A nanobody against a Microbacterium album toxin

The nanobody covers a surface of helices, strands and loops on a toxin from Microbacterium album, where hydrophobic side chains lie among charged ones. Structures here are computed rather than measured, and every gain, loss or tie is likewise an estimate.

Target sequence: MMAIEWRSSAFKHYPQEDAEHAIRHRKFVLEHFDIDIEDGKPFDLFIGPARDGRMLEVFINRSAPPVAKVFHVLHLKDKTKRRAREIIEQRKGQTP

Starting nanobody: EVQLVESGGGTVQPGGSLRLSCEVSGTTVSNVDVGWDRQAPGKQRELVATIIRGFSPMYADSVKGRFAISRDKDKNTVYLEMNNLKPEDTAVYYCDVDIPIRGIGVSIRSWGQGTQVTVSS

Numbering is sequential along each chain, with no antibody scheme. Every edit is to the binder, and each variant is built on and compared with the running best.

Variant 1. Proline in place of Ser56, in CDR2, is predicted to be neutral. Serine grazes target Met2, whereas the proline ring rests on target Ile4. Binder Tyr59 loses its hydrogen bond to the target at Arg24, perhaps offsetting that packing. The starting design remains the running best.

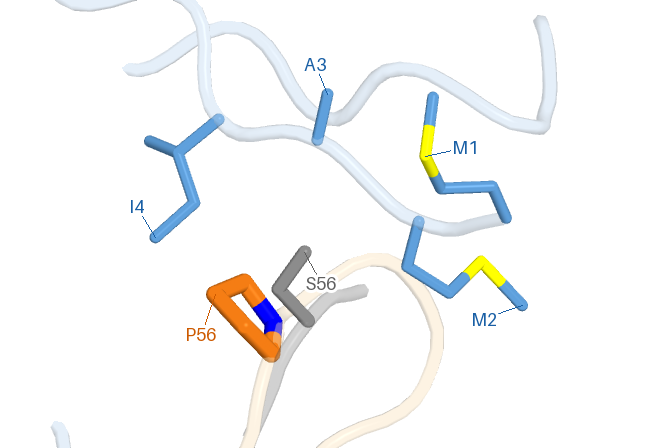
Proline in place of Ser56 near target Met2 and Ile4, with the old side chain gray, the new one orange and target residues blue. In every panel, a dashed line is a polar contact in that particular model; some don't hold up in repeat predictions, and the text doesn't count them.

Variant 2. With glutamine in place of Met58 (CDR2) and tyrosine in place of Arg109 (CDR3), the design ranks far worse. Methionine lies against target Glu20 and Ile23, and arginine hydrogen-bonds to the backbone of target Arg26 despite their like charges. The variant has no reliable pose, and neither edit can be singled out.

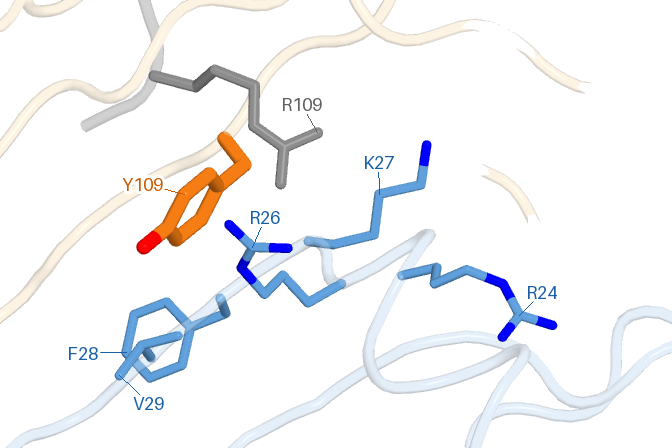
Tyrosine in place of Arg109, near target Arg26 and Phe28.

Variant 3. Glutamine in place of Arg53, in CDR2, is predicted to be deleterious. The arginine forms a salt bridge with target Glu31, although it sits near target Arg62. The new binding mode is uncertain, but losing the bridge plausibly costs more than easing the repulsion returns.

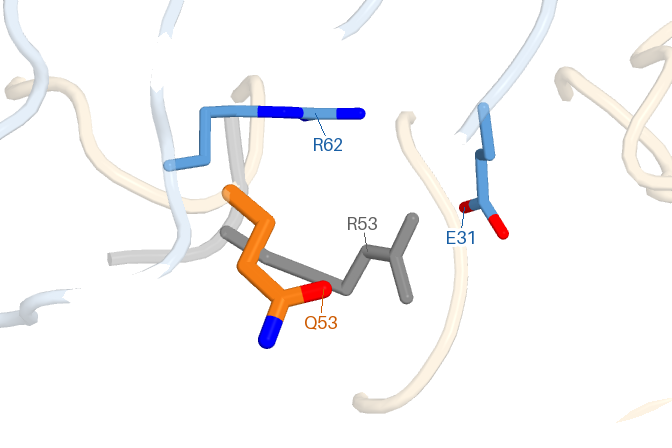
Glutamine in place of Arg53, with target Glu31 and Arg62.

Variant 4. Leucine in place of Ile104 and glutamine in place of Arg109, both in CDR3, are predicted to bind much worse. Isoleucine nestles against target Ile88, Arg91 and Lys92, while arginine meets target Arg26. No dependable complex emerges to show which change matters.

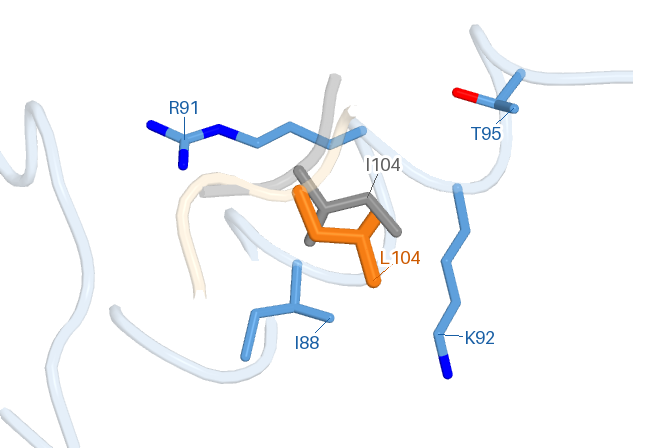
Leucine in place of Ile104, near target Ile88, Arg91 and Lys92.

Variant 5. The modelled interface deteriorates sharply with tryptophan in place of Thr50 and leucine in place of Phe55, both in CDR2. Threonine touches target Arg24 and hydrogen-bonds to target Arg26, and phenylalanine covers target Ile4, Ile60 and Ala68. The new side chains cannot be placed with confidence.

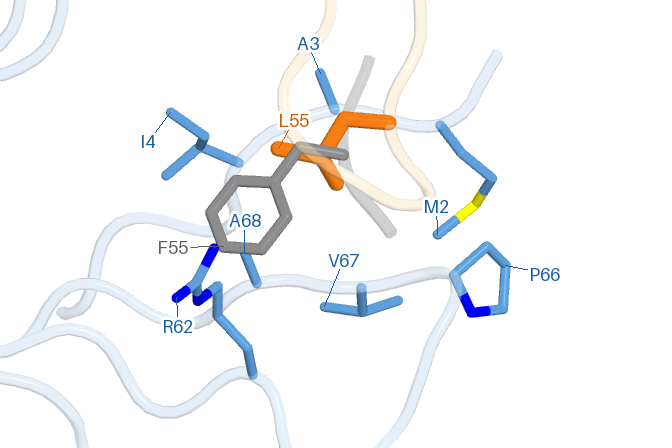
Leucine in place of Phe55, near target Ile4 and Ala68.

Variant 6. Leucine in place of Phe55, alone, ranks better. It reaches the same three hydrophobic target residues, so this patch seems not to need an aromatic ring. Binder Arg53 gains a backbone hydrogen bond to target Arg62, while binder Thr50 loses its bond to target Arg26. The result implicates the bulky tryptophan in variant 5. Leu55 is carried forward.

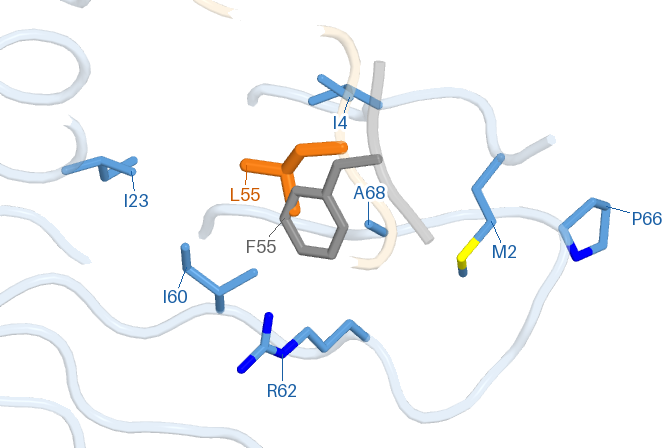
Leucine in place of Phe55, among target Ile4, Ile60 and Ala68.

Variant 7. Tryptophan in place of Ile52, in CDR2, is predicted to be strongly deleterious. Isoleucine fits against target Ile23, Arg26 and Phe46. The indole is probably too large for that space, though the model gives no trustworthy pose to confirm it.

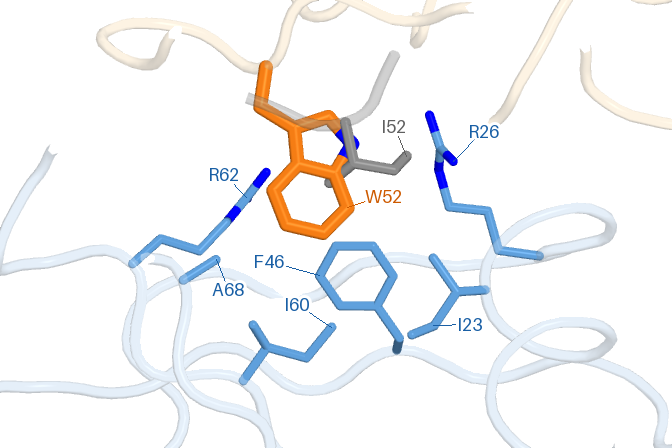
Tryptophan in place of Ile52, near target Ile23, Arg26 and Phe46.

Variant 8. Valine in place of Ile104 with aspartate in place of Ser107, both in CDR3, ranks far worse. Isoleucine contacts target Ile88 and Lys92, and serine pairs backbone to backbone with target Val29. The pose is unresolved; shorter reach or a new negative charge near target Glu31 could be responsible.

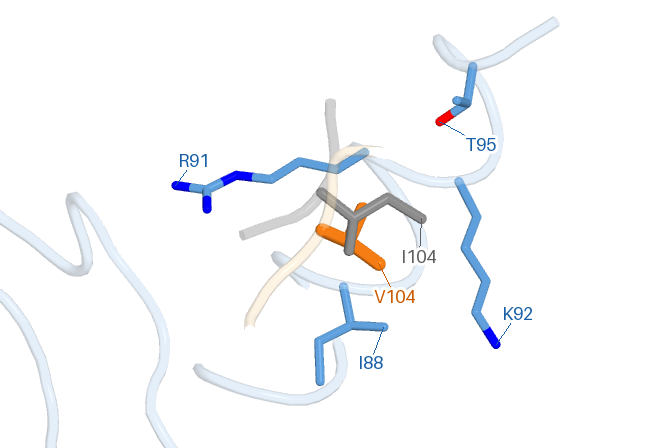
Valine in place of Ile104, near target Ile88 and Lys92.

Variant 9. Tyrosine in place of Asp33 (CDR1) and glutamate in place of Pro100 (CDR3) are predicted to weaken binding greatly. Aspartate forms a salt bridge with target Arg62, and proline leans on target Glu31. Removing a charge pair and setting acid beside acid could both hurt, but no convincing pose supports either explanation.

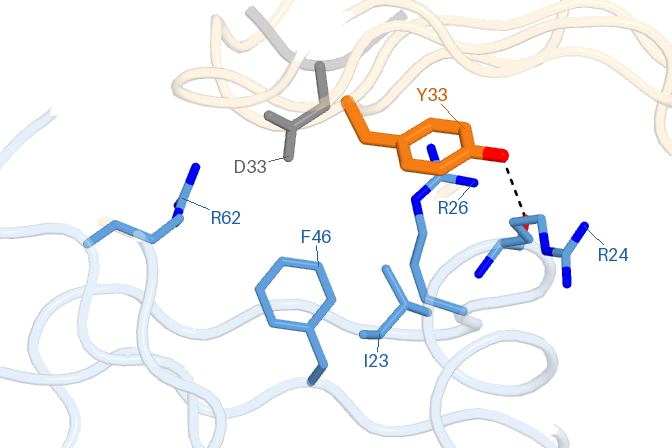
Tyrosine in place of Asp33, near target Arg26 and Arg62.

Variant 10. With methionine in place of Tyr59 (CDR2) and threonine in place of Ile99 (CDR3), the modelled interface improves. Position 59 goes from a backbone hydrogen bond with target Arg24 to a glancing touch, and position 99 has no steady target contact either way. Binder Thr50 regains its bond to target Arg26, but other contacts with target Arg24 and Arg26 disappear. The contacts do not explain the gain. Both edits join the running best.

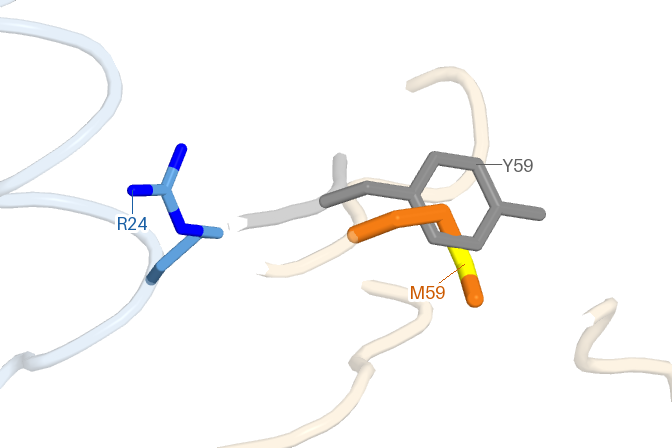
Methionine in place of Tyr59, beside target Arg24.

Variant 11. Tyrosine in place of Asp98, in CDR3, ranks worse. A salt bridge with target Arg26 gives way to marginal contact. Binder Asp33 switches from target Arg62 to Arg26, and CDR2 shifts its contacts. The rearrangement apparently fails to make up for the missing acid.

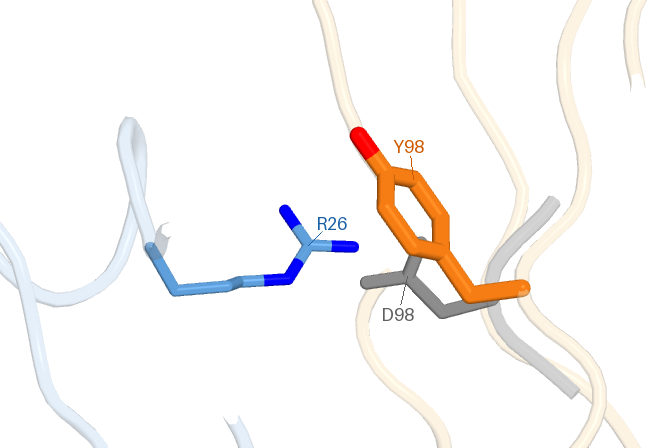
Tyrosine in place of Asp98, beside target Arg26.

Variant 12. Arginine in place of Ser107, in CDR3, is predicted to bind worse. It keeps the backbone bond to target Val29, adds packing there and forms a salt bridge with target Glu31. However, it also approaches target Arg62, and binder Thr50 loses its bond to target Arg26. Those costs may outweigh the added contacts.

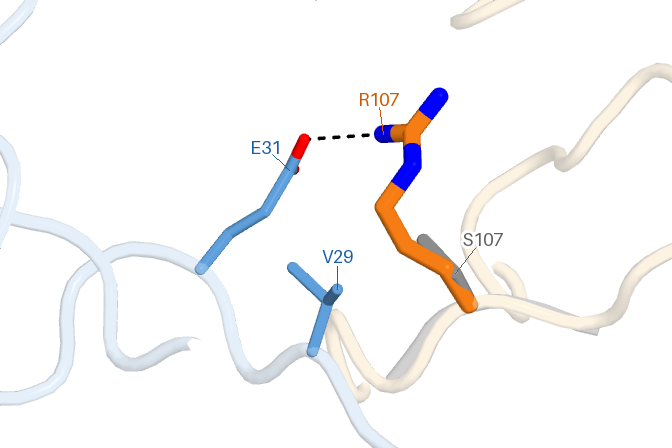
Arginine in place of Ser107, with target Val29 and Glu31.

Variant 13. Proline in place of Ile104 and isoleucine in place of Val106, both in CDR3, are predicted to be highly deleterious. Proline keeps the backbone bond to target Arg91 but trades packing on target Lys92 for Arg91 and Gln94. Isoleucine adds target Leu30 and Arg91 to valine's partners, Phe28 and Ile88. Binder Pro100 leaves target Glu31. Proline may distort the loop, but the contacts do not account for so large a loss.

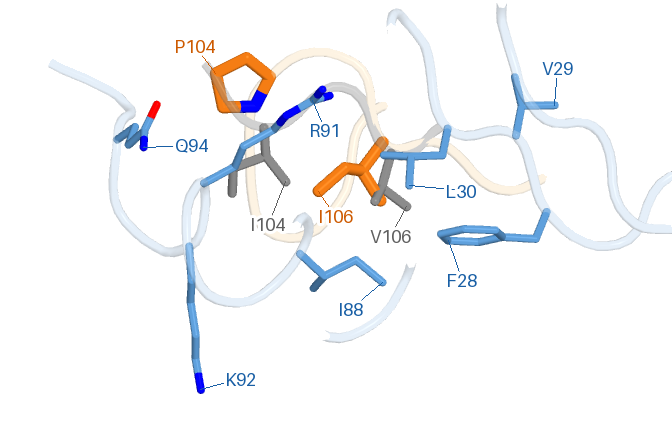
Proline in place of Ile104 and isoleucine in place of Val106, near target Phe28, Ile88 and Arg91.

Variant 14. Tyrosine in place of Met59 (CDR2) with glutamate in place of Asp98 (CDR3) ranks about the same. Either residue at 59 only brushes target Arg24, and either acid pairs with target Arg26, suggesting that charge matters more than length at 98. Neither edit is kept.

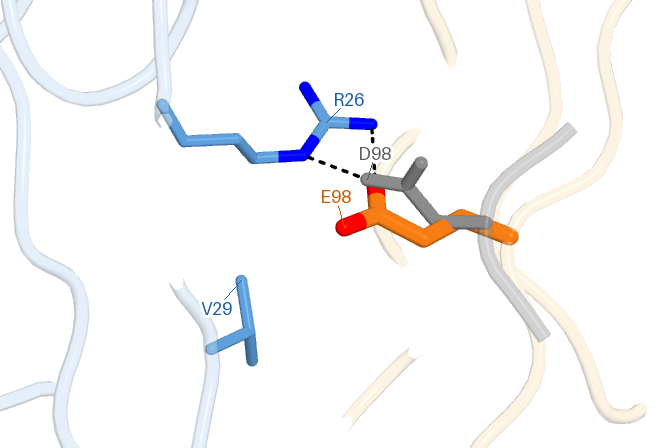
Glutamate in place of Asp98, with target Arg26 and Val29.

Variant 15. Proline in place of Ser56 (CDR2) and valine in place of Pro100 (CDR3) are predicted to bind far better. Serine's hydrogen bond to the target Met2 backbone gives way to packing across target Met2, Ala3 and Ile4. Valine, like the proline before it, contacts target Glu31. The gain comes despite lost contacts, including the salt bridge from binder Asp33 to target Arg62. Pro56 alone was neutral in an earlier background, so the credit cannot be divided. Both edits are carried forward.

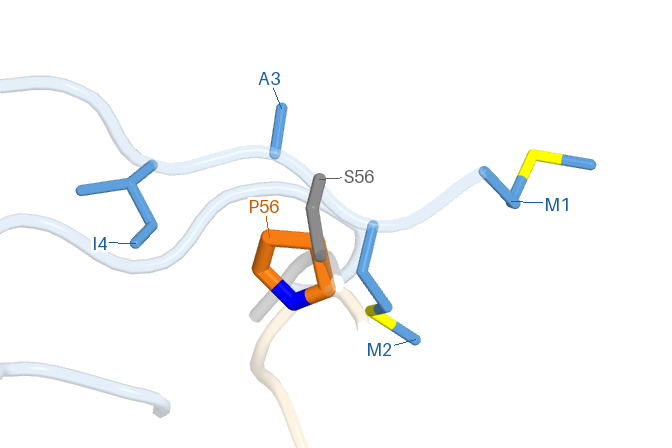
Proline in place of Ser56, with target Met2, Ala3 and Ile4.

Variant 16. With leucine in place of Arg53 (CDR2) and tryptophan in place of Val106 (CDR3), the modelled interface deteriorates greatly. Leucine keeps the backbone bond to target Arg62 but cannot form a salt bridge with target Glu31. Tryptophan retains target Phe28 and loses Ile88, while binder Ile104 loses its bond to target Arg91. Lost charge and excess bulk may both contribute.

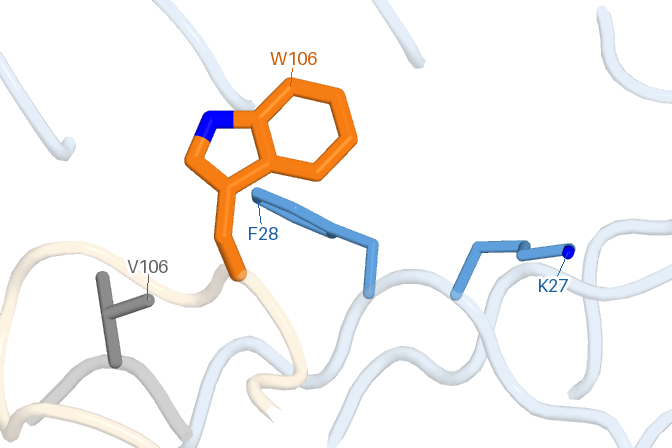
Tryptophan in place of Val106 near target Lys27 and Phe28, with the old binder laid onto the new pose.

The overall best is variant 15, which carries Leu55, Pro56, Met59, Thr99 and Val100. It ranks far above the start and has a confidently predicted interface.

Final nanobody: EVQLVESGGGTVQPGGSLRLSCEVSGTTVSNVDVGWDRQAPGKQRELVATIIRGLPPMMADSVKGRFAISRDKDKNTVYLEMNNLKPEDTAVYYCDVDTVIRGIGVSIRSWGQGTQVTVSS

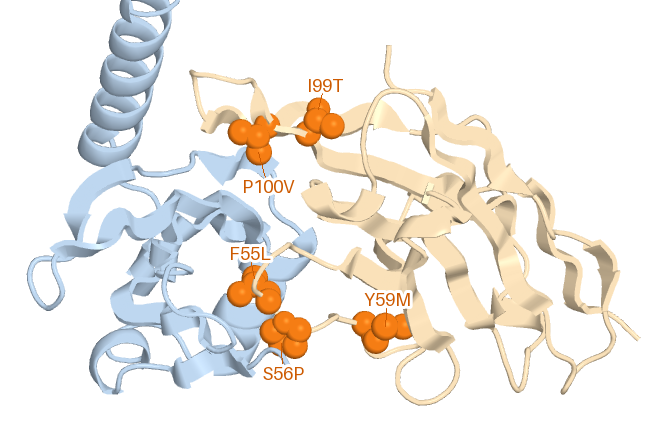
The final complex, with the target pale blue, the binder pale orange and side chains that differ from the start as orange spheres.

The predictions favor modestly sized hydrophobic side chains on this target. In CDR2, these are Ile52 against target Ile23 and Phe46, Leu55 against target Ile4 and Ile60, and Pro56 along the target's N-terminus. In CDR3, Ile104 and Val106 cover the region around target Phe28 and Ile88, while the backbones of binder Gly105 and Ser107 pair with target Glu31 and Val29. The favored charges are arginine at 53 for target Glu31 and an acid at 98 for target Arg26, which also hydrogen-bonds to binder Thr50.

The predictions disfavor removing either charge, tryptophan at 52 and probably at 50, and arginine at 107. Changes at 104, 106 and 109 fare badly too, though each is tested only alongside another edit.